The target is the Holliday junction resolvase RuvX from Candidatus Verstraetearchaeota, possibly one domain of it: MRALCVSNPLKVLRNEFFDFVVIGLDPGRRTGIAILADGELIEAYTVSEDELEREIAKILEDYPTHLIVFRIGKGTVPEKAILQIKRDERAKVEFVHEARMELPTKYRIKGLPKDARSALIIALSGAVGRPS

The starting binder is a nanobody (VHH), numbered sequentially along its chain: QVQLQESGGGLVQAGGSLRLSCAASERTDSIYDMGWFRQAPGREREFLAQINWYSGRTYYAESVKDRTTISRDNAKNTVYLEMNNLNADDTGIYFCAASEVLRIGREESFKYWGQGTQVTVSS

A model of the two together, with the target as the first chain:
């Protein structure tokens, strides 16, 4: 993705600081991304693998929070992207299995790309949906 | 099928305020966010504000966040933009837009667009 007018406004939530943010990543030919802030689905989309590192950098900048957790499903994420996440003191990386679940009503999004929907399920799966 | 109609544009004095409205012809389950953009003469269209229809969560461009408010009235299928302390740089065409996807501030994510309403700020 060319950062066309990269000045494309970053999200600024009026007077909002999140207690925690969870990012679901569904790796693949296109990587699905789902962003939950304090349990609310904020964004759900896909990016090409070439764009992933830049997109992660944007996410780390755009979400004011003390804790951001990246839950990564099956597949390969470039090492540079993982290292980028780990450099941020707020950030944790968890590798999870996509849970078999029906999405709660508040997360049902018509027309959501399949990989983004999988990323949302990954974000909701927690620590493998099983014992820690 | 979804049509957006802006209103409230016109001539405003510098230091004044604007209040724009955008009525949607219908509301479908597929529309999740609505937003406002503007295009000044000779410039690219820029994002101003966006609101999630279901949660009411709002997002603003950094350059205008201190003087801008987006709001909604679900019963009227209408979103509003209020902007205070206007100056000549605020002159331009203001567009309402609606999105079927969850992305913030990305012009290419908005599928439906109004025709725009002219706002002119005089000194």
């Amino acid at each position: 993705m060319r950062a066309l007018c990269v000045s494309n406004p970053l999200k600024v939530l009026r007077n909002e600081f999140f207690d925690f943010v969870v990012i679901g990543l569904d790796p693949g030919r296109r990587t699905g991304i789902a962003i939950l802030a304090d349990g609310e689905l904020i964004e759900a989309y896909t990016v090409s693998e070439d764009e992933l590192e830049r997109e992660i950098a944007k996410i780390l900048e755009d979400y004011p929070t003390h804790l951001i957790v990246f839950r990564i499903g099956k597949g390969t994420v470039p090492e540079k992207a993982i290292l980028q996440i780990k450099r941020d003191e707020r950030a944790k990386v968890e590798f999870v299995h996509e849970a078999r679940m029906e999405l709660p009503t508040k997360y049902r999004i018509k027309g959501l790309p399949k990989d983004a929907r999988s990323a949302l399920i990954i974000a909701l799966s927690g620590a493998v949906g099983r014992p820690s | 099928q979804v049509q957006l109609q802006e209103s409230g544009g016109g001539l405003v004095q510098a230091g004044g305020s604007l209040r724009l409205s955008c009525a949607a012809s219908e509301r479908t389950d597929s529309i999740y966010d609505m937003g406002w953009f503007r295009q000044a003469p000779g410039r690219e269209r820029e994002f101003l504000a966006q609101i999630n229809w279901y949660s009411g969560r709002t997002y603003y461009a950094e350059s205008v966040k201190d003087r801008t408010t987006i709001s909604r009235d679900n019963a009227k299928n209408t979103v509003y933009l209020e902007m205070n302390n206007l100056n000549a740089d605020d002159t331009g065409i203001y567009f309402c837009a609606a999105s079927e996807v969850l992305r913030i501030g990305r012009e290419e994510s908005f599928k439906y667009w109004g025709q725009g309403t002219q706002v002119t700020v005089s000194s």

The site centres on a target strand running from Glu40 to Tyr45, which mixes acidic and hydrophobic side chains. Around it lie Val12, Leu13, Arg14 and Glu16, a helix bearing Glu55 and Lys58, and a loop containing Ile109 and Leu112. The binder's CDR3 lies along the strand, while CDR2 and the nearby framework cover target Ile42 and the stretch around Leu13.

All structures and binding changes here are computational predictions, not experimental observations. Each mutant is built on and compared with the template, the best design so far.

## Mutant 1: R57K

With R57K in CDR2, predicted binding is weaker. Binder Arg57 forms salt bridges with target Glu16 and Glu40 and rests against Ile42, whereas the lysine mutant cannot be placed reliably. The charge is conserved, so arginine's reach and broad guanidinium group probably matter for spanning the glutamates.

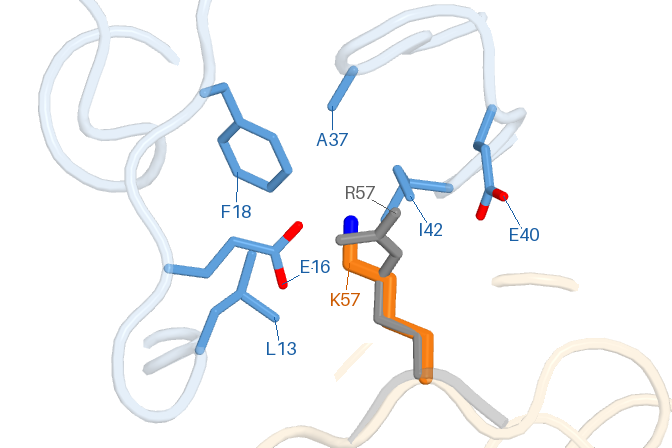
R57K overlaid on the template's pose near target Glu16, Glu40 and Ile42, with the old side chain gray, the new one orange and target residues blue. The close-ups each come from a single predicted structure, whose polar contacts are dashed; some don't hold up in repeat predictions, and the text doesn't count them.

## Mutant 2: Y32L+Y59F

Y32L+Y59F is superior by the score and becomes the template. In CDR1, Tyr32 touched target Ile109, while Leu32 meets Leu112. In CDR2, Phe59 retains the tyrosine's contacts with target Leu13 and Ile42 and adds Val12. The binder repositions, bringing its Tyr54 against target Ile109 but losing the salt bridge from its Arg103 to Glu43. Both changes put less polar side chains on hydrophobic surface, which may help, though neither can be credited alone.

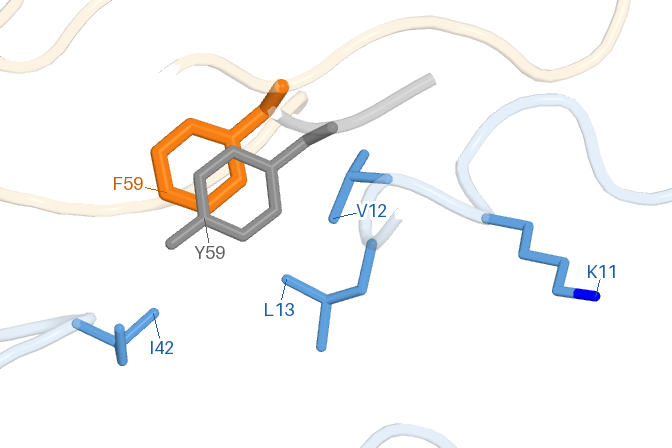
Y59F with target Val12, Leu13 and Ile42.

## Mutant 3: I104Y

I104Y in CDR3 makes computed binding go down sharply. Binder Ile104 sits against target Glu43 and hydrogen-bonds to it through the backbone. With tyrosine, no dependable complex emerges, perhaps because the ring is too bulky for this close approach.

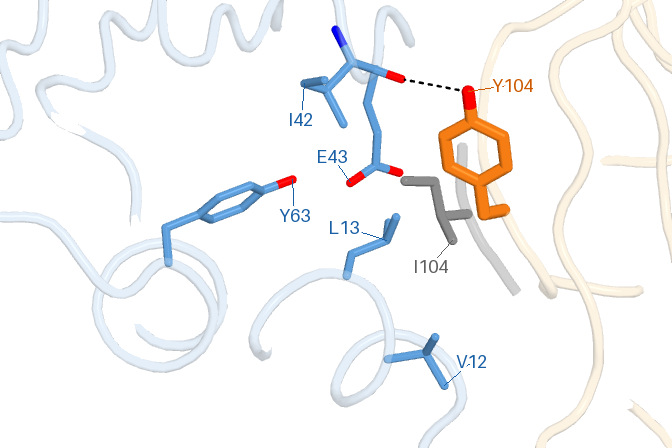
I104Y with target Val12, Ile42 and Glu43.

## Mutant 4: R103F

R103F in CDR3 is far inferior by the score. Binder Arg103 lies against target Tyr45 and forms a salt bridge with Glu55. Phenylalanine could in principle stack on the tyrosine but cannot pair with the glutamate, and the mutant's placement is uncertain.

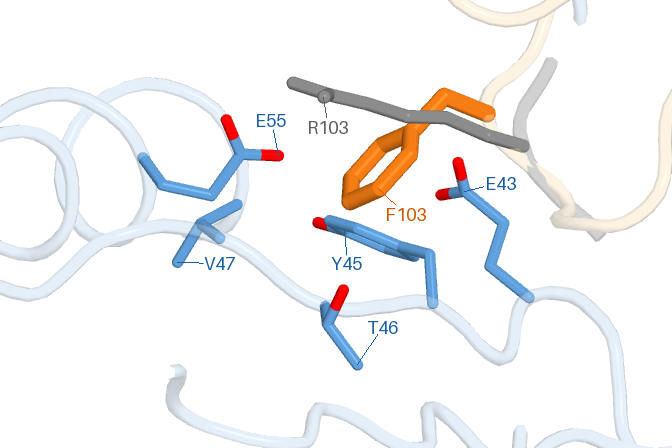
R103F overlaid on the template's pose near target Glu43, Tyr45 and Glu55.

## Mutant 5: R103Y

With R103Y, the modelled interaction gets much weaker, again without a trustworthy binding geometry. Tyrosine offers a hydroxyl, but that apparently cannot replace arginine's charged link to target Glu55.

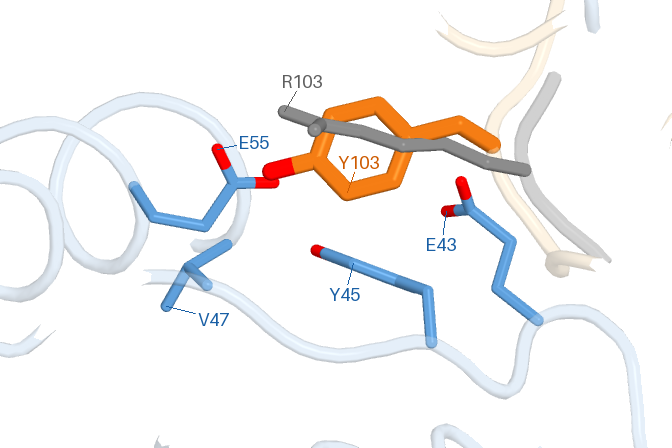
R103Y overlaid on the template's pose near target Tyr45, Val47 and Glu55.

## Mutant 6: G105H

G105H in CDR3 gives weaker predicted binding. Binder Gly105 only grazes target Leu10, while histidine settles against it, and a salt bridge from binder Arg103 to Glu43 returns. These gains do not explain the decline. The loop may need glycine's backbone freedom.

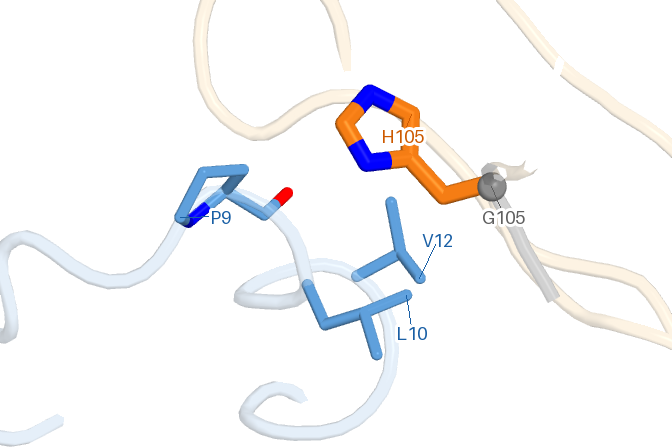
G105H with target Pro9, Leu10 and Val12.

## Mutant 7: S55P

Computed binding goes up with S55P in CDR2, and this mutant becomes the template. Binder Ser55 skims target Glu40, and proline makes no lasting contact. Binder Arg106 gains a salt bridge to target Asp62, while the Tyr54 contact with target Ile109 and the Arg57 bridge to target Glu16 lapse. This exchange gives no clear explanation, though proline may steady CDR2 in a useful shape.

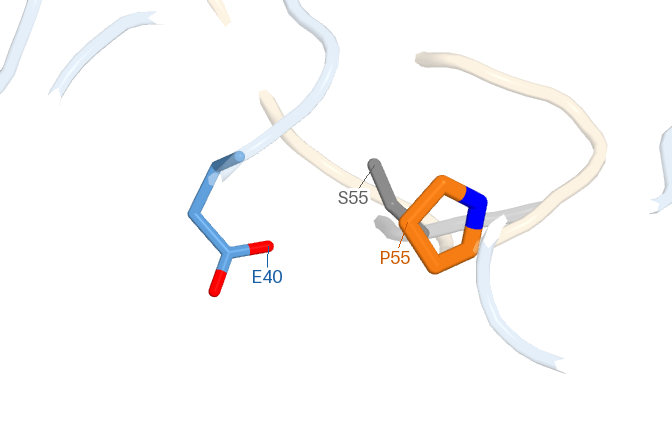
S55P with target Glu40.

## Mutant 8: R106N

R106N in CDR3 leaves predicted binding about the same, so the template stays. Binder Arg106 touches target Leu10 and pairs with Asp62, but also sits near the positive Lys58. Asparagine gives up these contacts as the binder moves. The lost attraction and the relieved repulsion may roughly cancel.

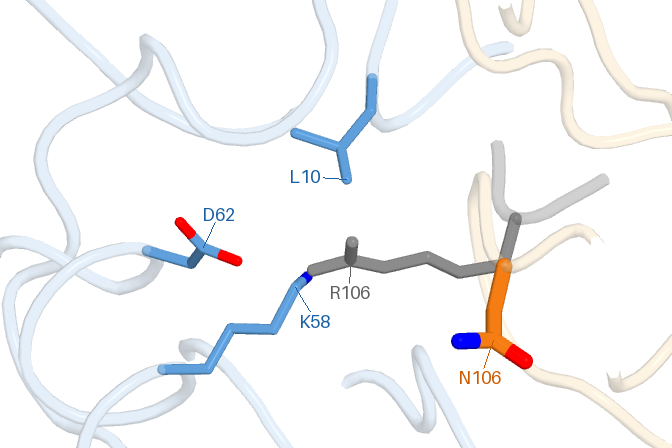
R106N with target Leu10, Lys58 and Asp62.

## Mutant 9: R103Y

R103Y, now on the Pro55 template, is far inferior by the score and yields no reliable complex. Here binder Arg103 lies close to the like-charged target Lys58, yet its contacts with Tyr45 and Glu55 evidently outweigh any repulsion.

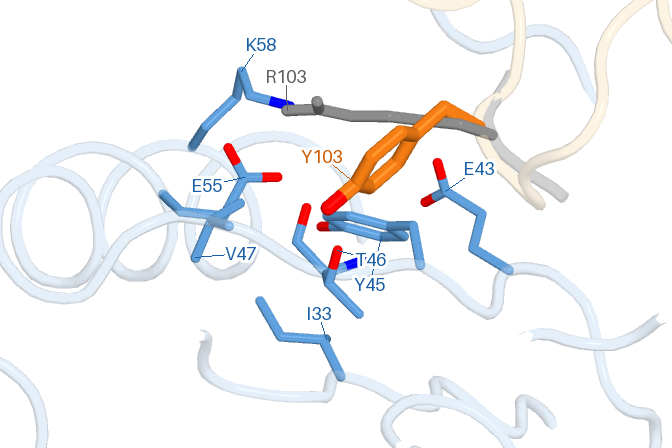
R103Y overlaid on the template's pose near target Tyr45, Glu55 and Lys58.

## Mutant 10: L102G

L102G in CDR3 makes the modelled interaction much weaker. Binder Leu102 nestles against target Leu41, Glu43 and Ala44 and shares a backbone hydrogen bond with Ala44. The glycine mutant has no well-defined placement. Removing the side chain probably costs both hydrophobic burial and the restraint that aligns the backbone with the strand.

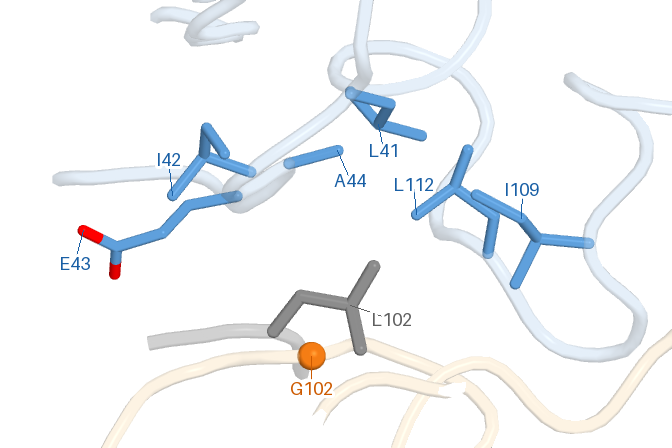
L102G with target Leu41, Glu43 and Ala44.

## Mutant 11: F59D+R103I

For F59D+R103I, computed binding goes down steeply, and the binder cannot be positioned with confidence. Aspartate puts a charge where binder Phe59 met target Leu13, and isoleucine removes the charge that paired with target Glu55. Either change could be responsible.

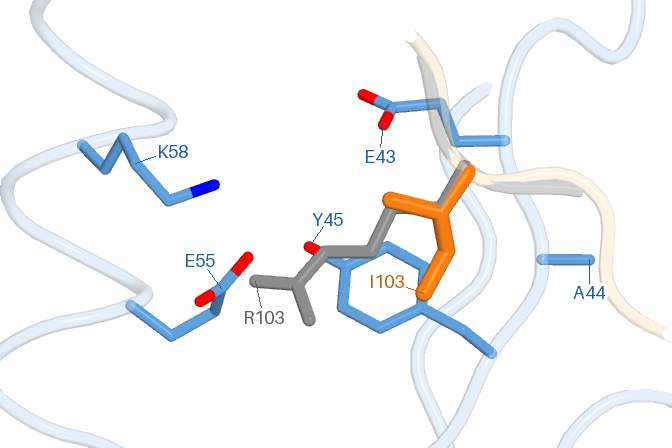
R103I overlaid on the template's pose near target Tyr45, Glu55 and Lys58.

## Mutant 12: G105W

G105W is inferior by the score. Where glycine brushed target Leu10, tryptophan reaches Asn8 and Pro9, and binder Arg103 again pairs with Glu43. As with histidine, extra contact brings no benefit, suggesting that a large side chain here strains CDR3.

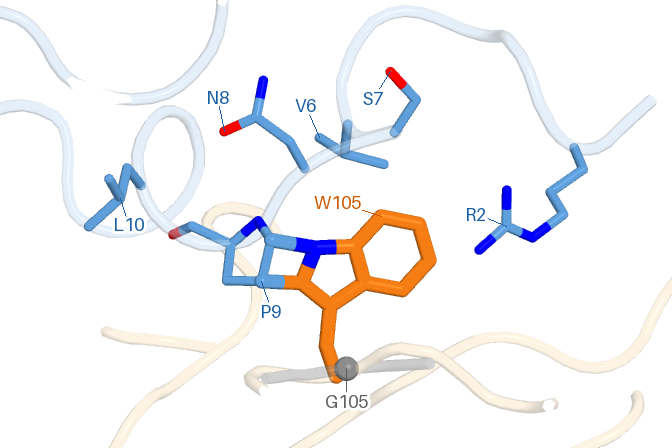
G105W with target Asn8, Pro9 and Leu10.

## Mutant 13: R103I

Predicted binding is much weaker with R103I alone, and no credible complex forms. Like the aromatic replacements, isoleucine cannot make a salt bridge to target Glu55. This change is enough to account for the result of F59D+R103I, so the effect of Asp59 remains unknown.

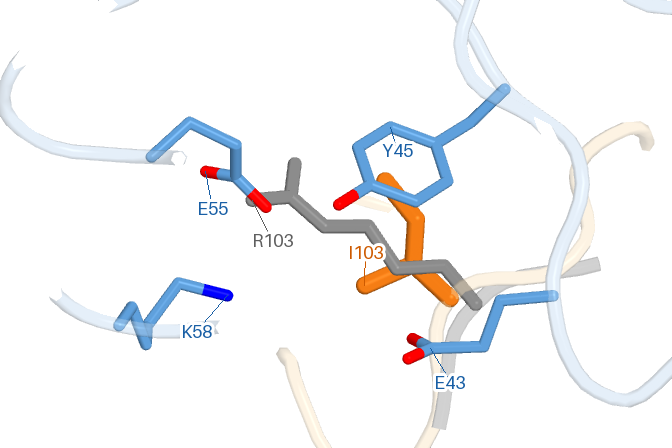
R103I overlaid on the template's pose near target Glu43, Tyr45 and Glu55.

## Mutant 14: D33A

With D33A in CDR1, the modelled interaction gets much stronger, and the mutant becomes the template. Neither aspartate nor alanine consistently touches the target, so the effect appears indirect. The binder reseats: its Asn52 hydrogen-bonds to the backbone of target Ile42, Tyr54 regains Ile109, and Pro55 meets Glu40. Its Arg103 also clears target Lys58. Removing a negative charge may ease the approach to the acidic strand or let the neighbouring loops settle.

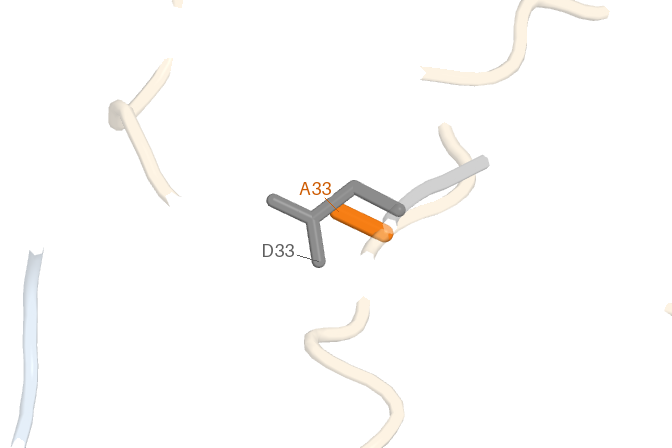
D33A, with no target residue close enough to be drawn.

## Mutant 15: L102P

L102P lowers computed binding. Proline preserves the leucine's contacts, including the backbone bond to target Ala44, and adds Ile109 and Leu112. However, the binder shifts and its Val101 leaves target Tyr45. The rigid ring may bend CDR3 away from its preferred fit.

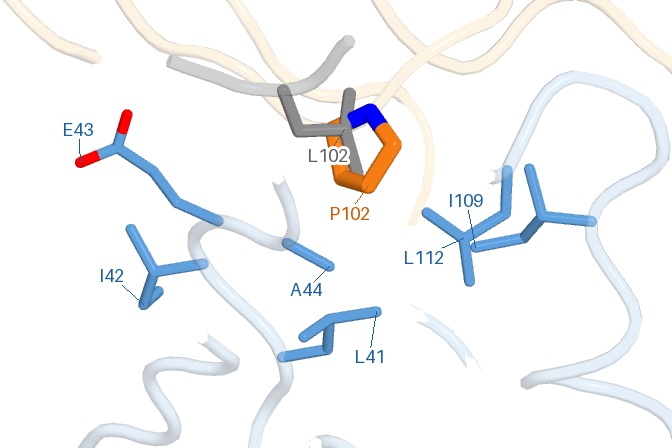
L102P with target Leu41, Ala44, Ile109 and Leu112.

## Mutant 16: I104N

I104N gives weaker predicted binding. Asparagine holds the same contact and backbone hydrogen bond with target Glu43, but binder Asn52 loses its bond to the Ile42 backbone. Taken with the tyrosine result, this suggests that the position suits a nonpolar side chain of moderate size.

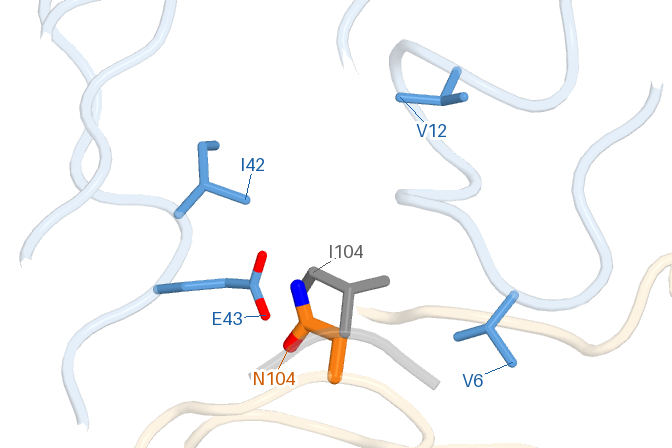
I104N with target Val12, Ile42 and Glu43.

## Mutant 17: Y54F

Y54F in CDR2 is essentially level by the score and is not carried forward. Both rings lean on target Ile109, so the hydroxyl seems to contribute little.

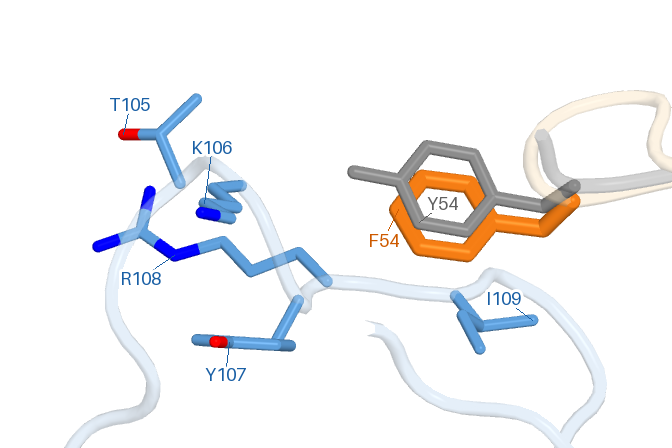
Y54F with target Tyr107, Arg108 and Ile109.

## Mutant 18: F59Y+V101S

With F59Y+V101S, the modelled interaction gets weaker. Binder Phe59 covered target Val12, Leu13 and Ile42, whereas tyrosine only just reaches Ile42. In CDR3, Ser101 keeps the valine's contact with target Tyr45 but loses Pro113. Binder Asn52 and Arg57 also let go of target Ile42. Both changes add polarity at hydrophobic contacts, a plausible cost, but their shares cannot be separated.

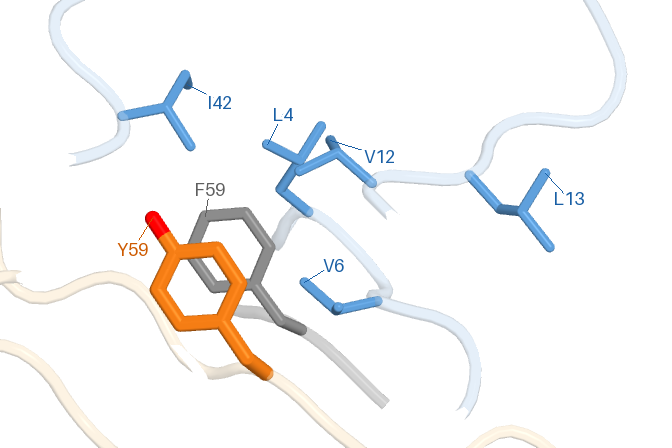
F59Y with target Val12, Leu13 and Ile42.

## The resulting design

The best design carries Y32L+D33A+S55P+Y59F. Its interface is modelled with confidence, and its predicted binding is much stronger than that of the starting nanobody.

Its sequence is: QVQLQESGGGLVQAGGSLRLSCAASERTDSILAMGWFRQAPGREREFLAQINWYPGRTFYAESVKDRTTISRDNAKNTVYLEMNNLNADDTGIYFCAASEVLRIGREESFKYWGQGTQVTVSS

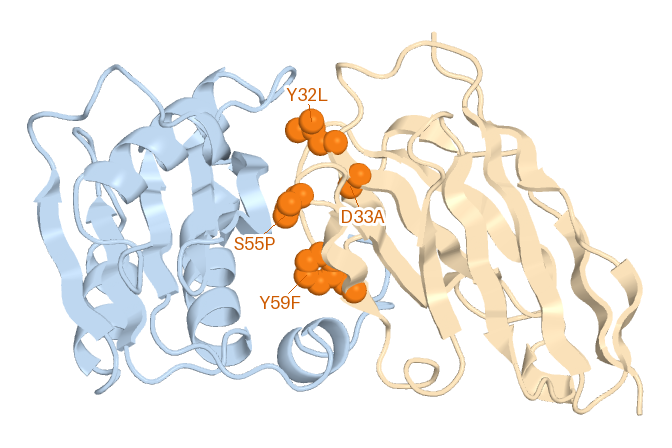
The whole final complex, with the target pale blue, the binder pale orange and the side chains that differ from the start as orange spheres.

## What this target wants

The predictions favor keeping the CDR3 core that lies along the target strand. Binder Leu102 provides hydrophobic bulk and a backbone bond to target Ala44, Arg103 pairs with Glu55 beside Tyr45, and Ile104 fits against Glu43. Small, flexible Gly105 is preferred next to them. In CDR2, Arg57, which bridges target Glu16 and Glu40, is favored over lysine.

Around these anchors, the predictions lean toward nonpolar side chains: Phe59 on the target's Val12, Leu13 and Ile42 patch, Leu32 on Ile109 and Leu112, and Val101 on Tyr45 and Pro113, although these were changed only in pairs. Ala33 and Pro55 each help, probably indirectly. Position 54 accepts tyrosine or phenylalanine, and position 106 tolerates asparagine.

The predictions argue against aspartate at binder position 33, uncharged replacements for Arg103, glycine or proline at 102, tyrosine or asparagine at 104, and large rings at 105. On this target, added contacts alone are a poor guide to stronger computed binding.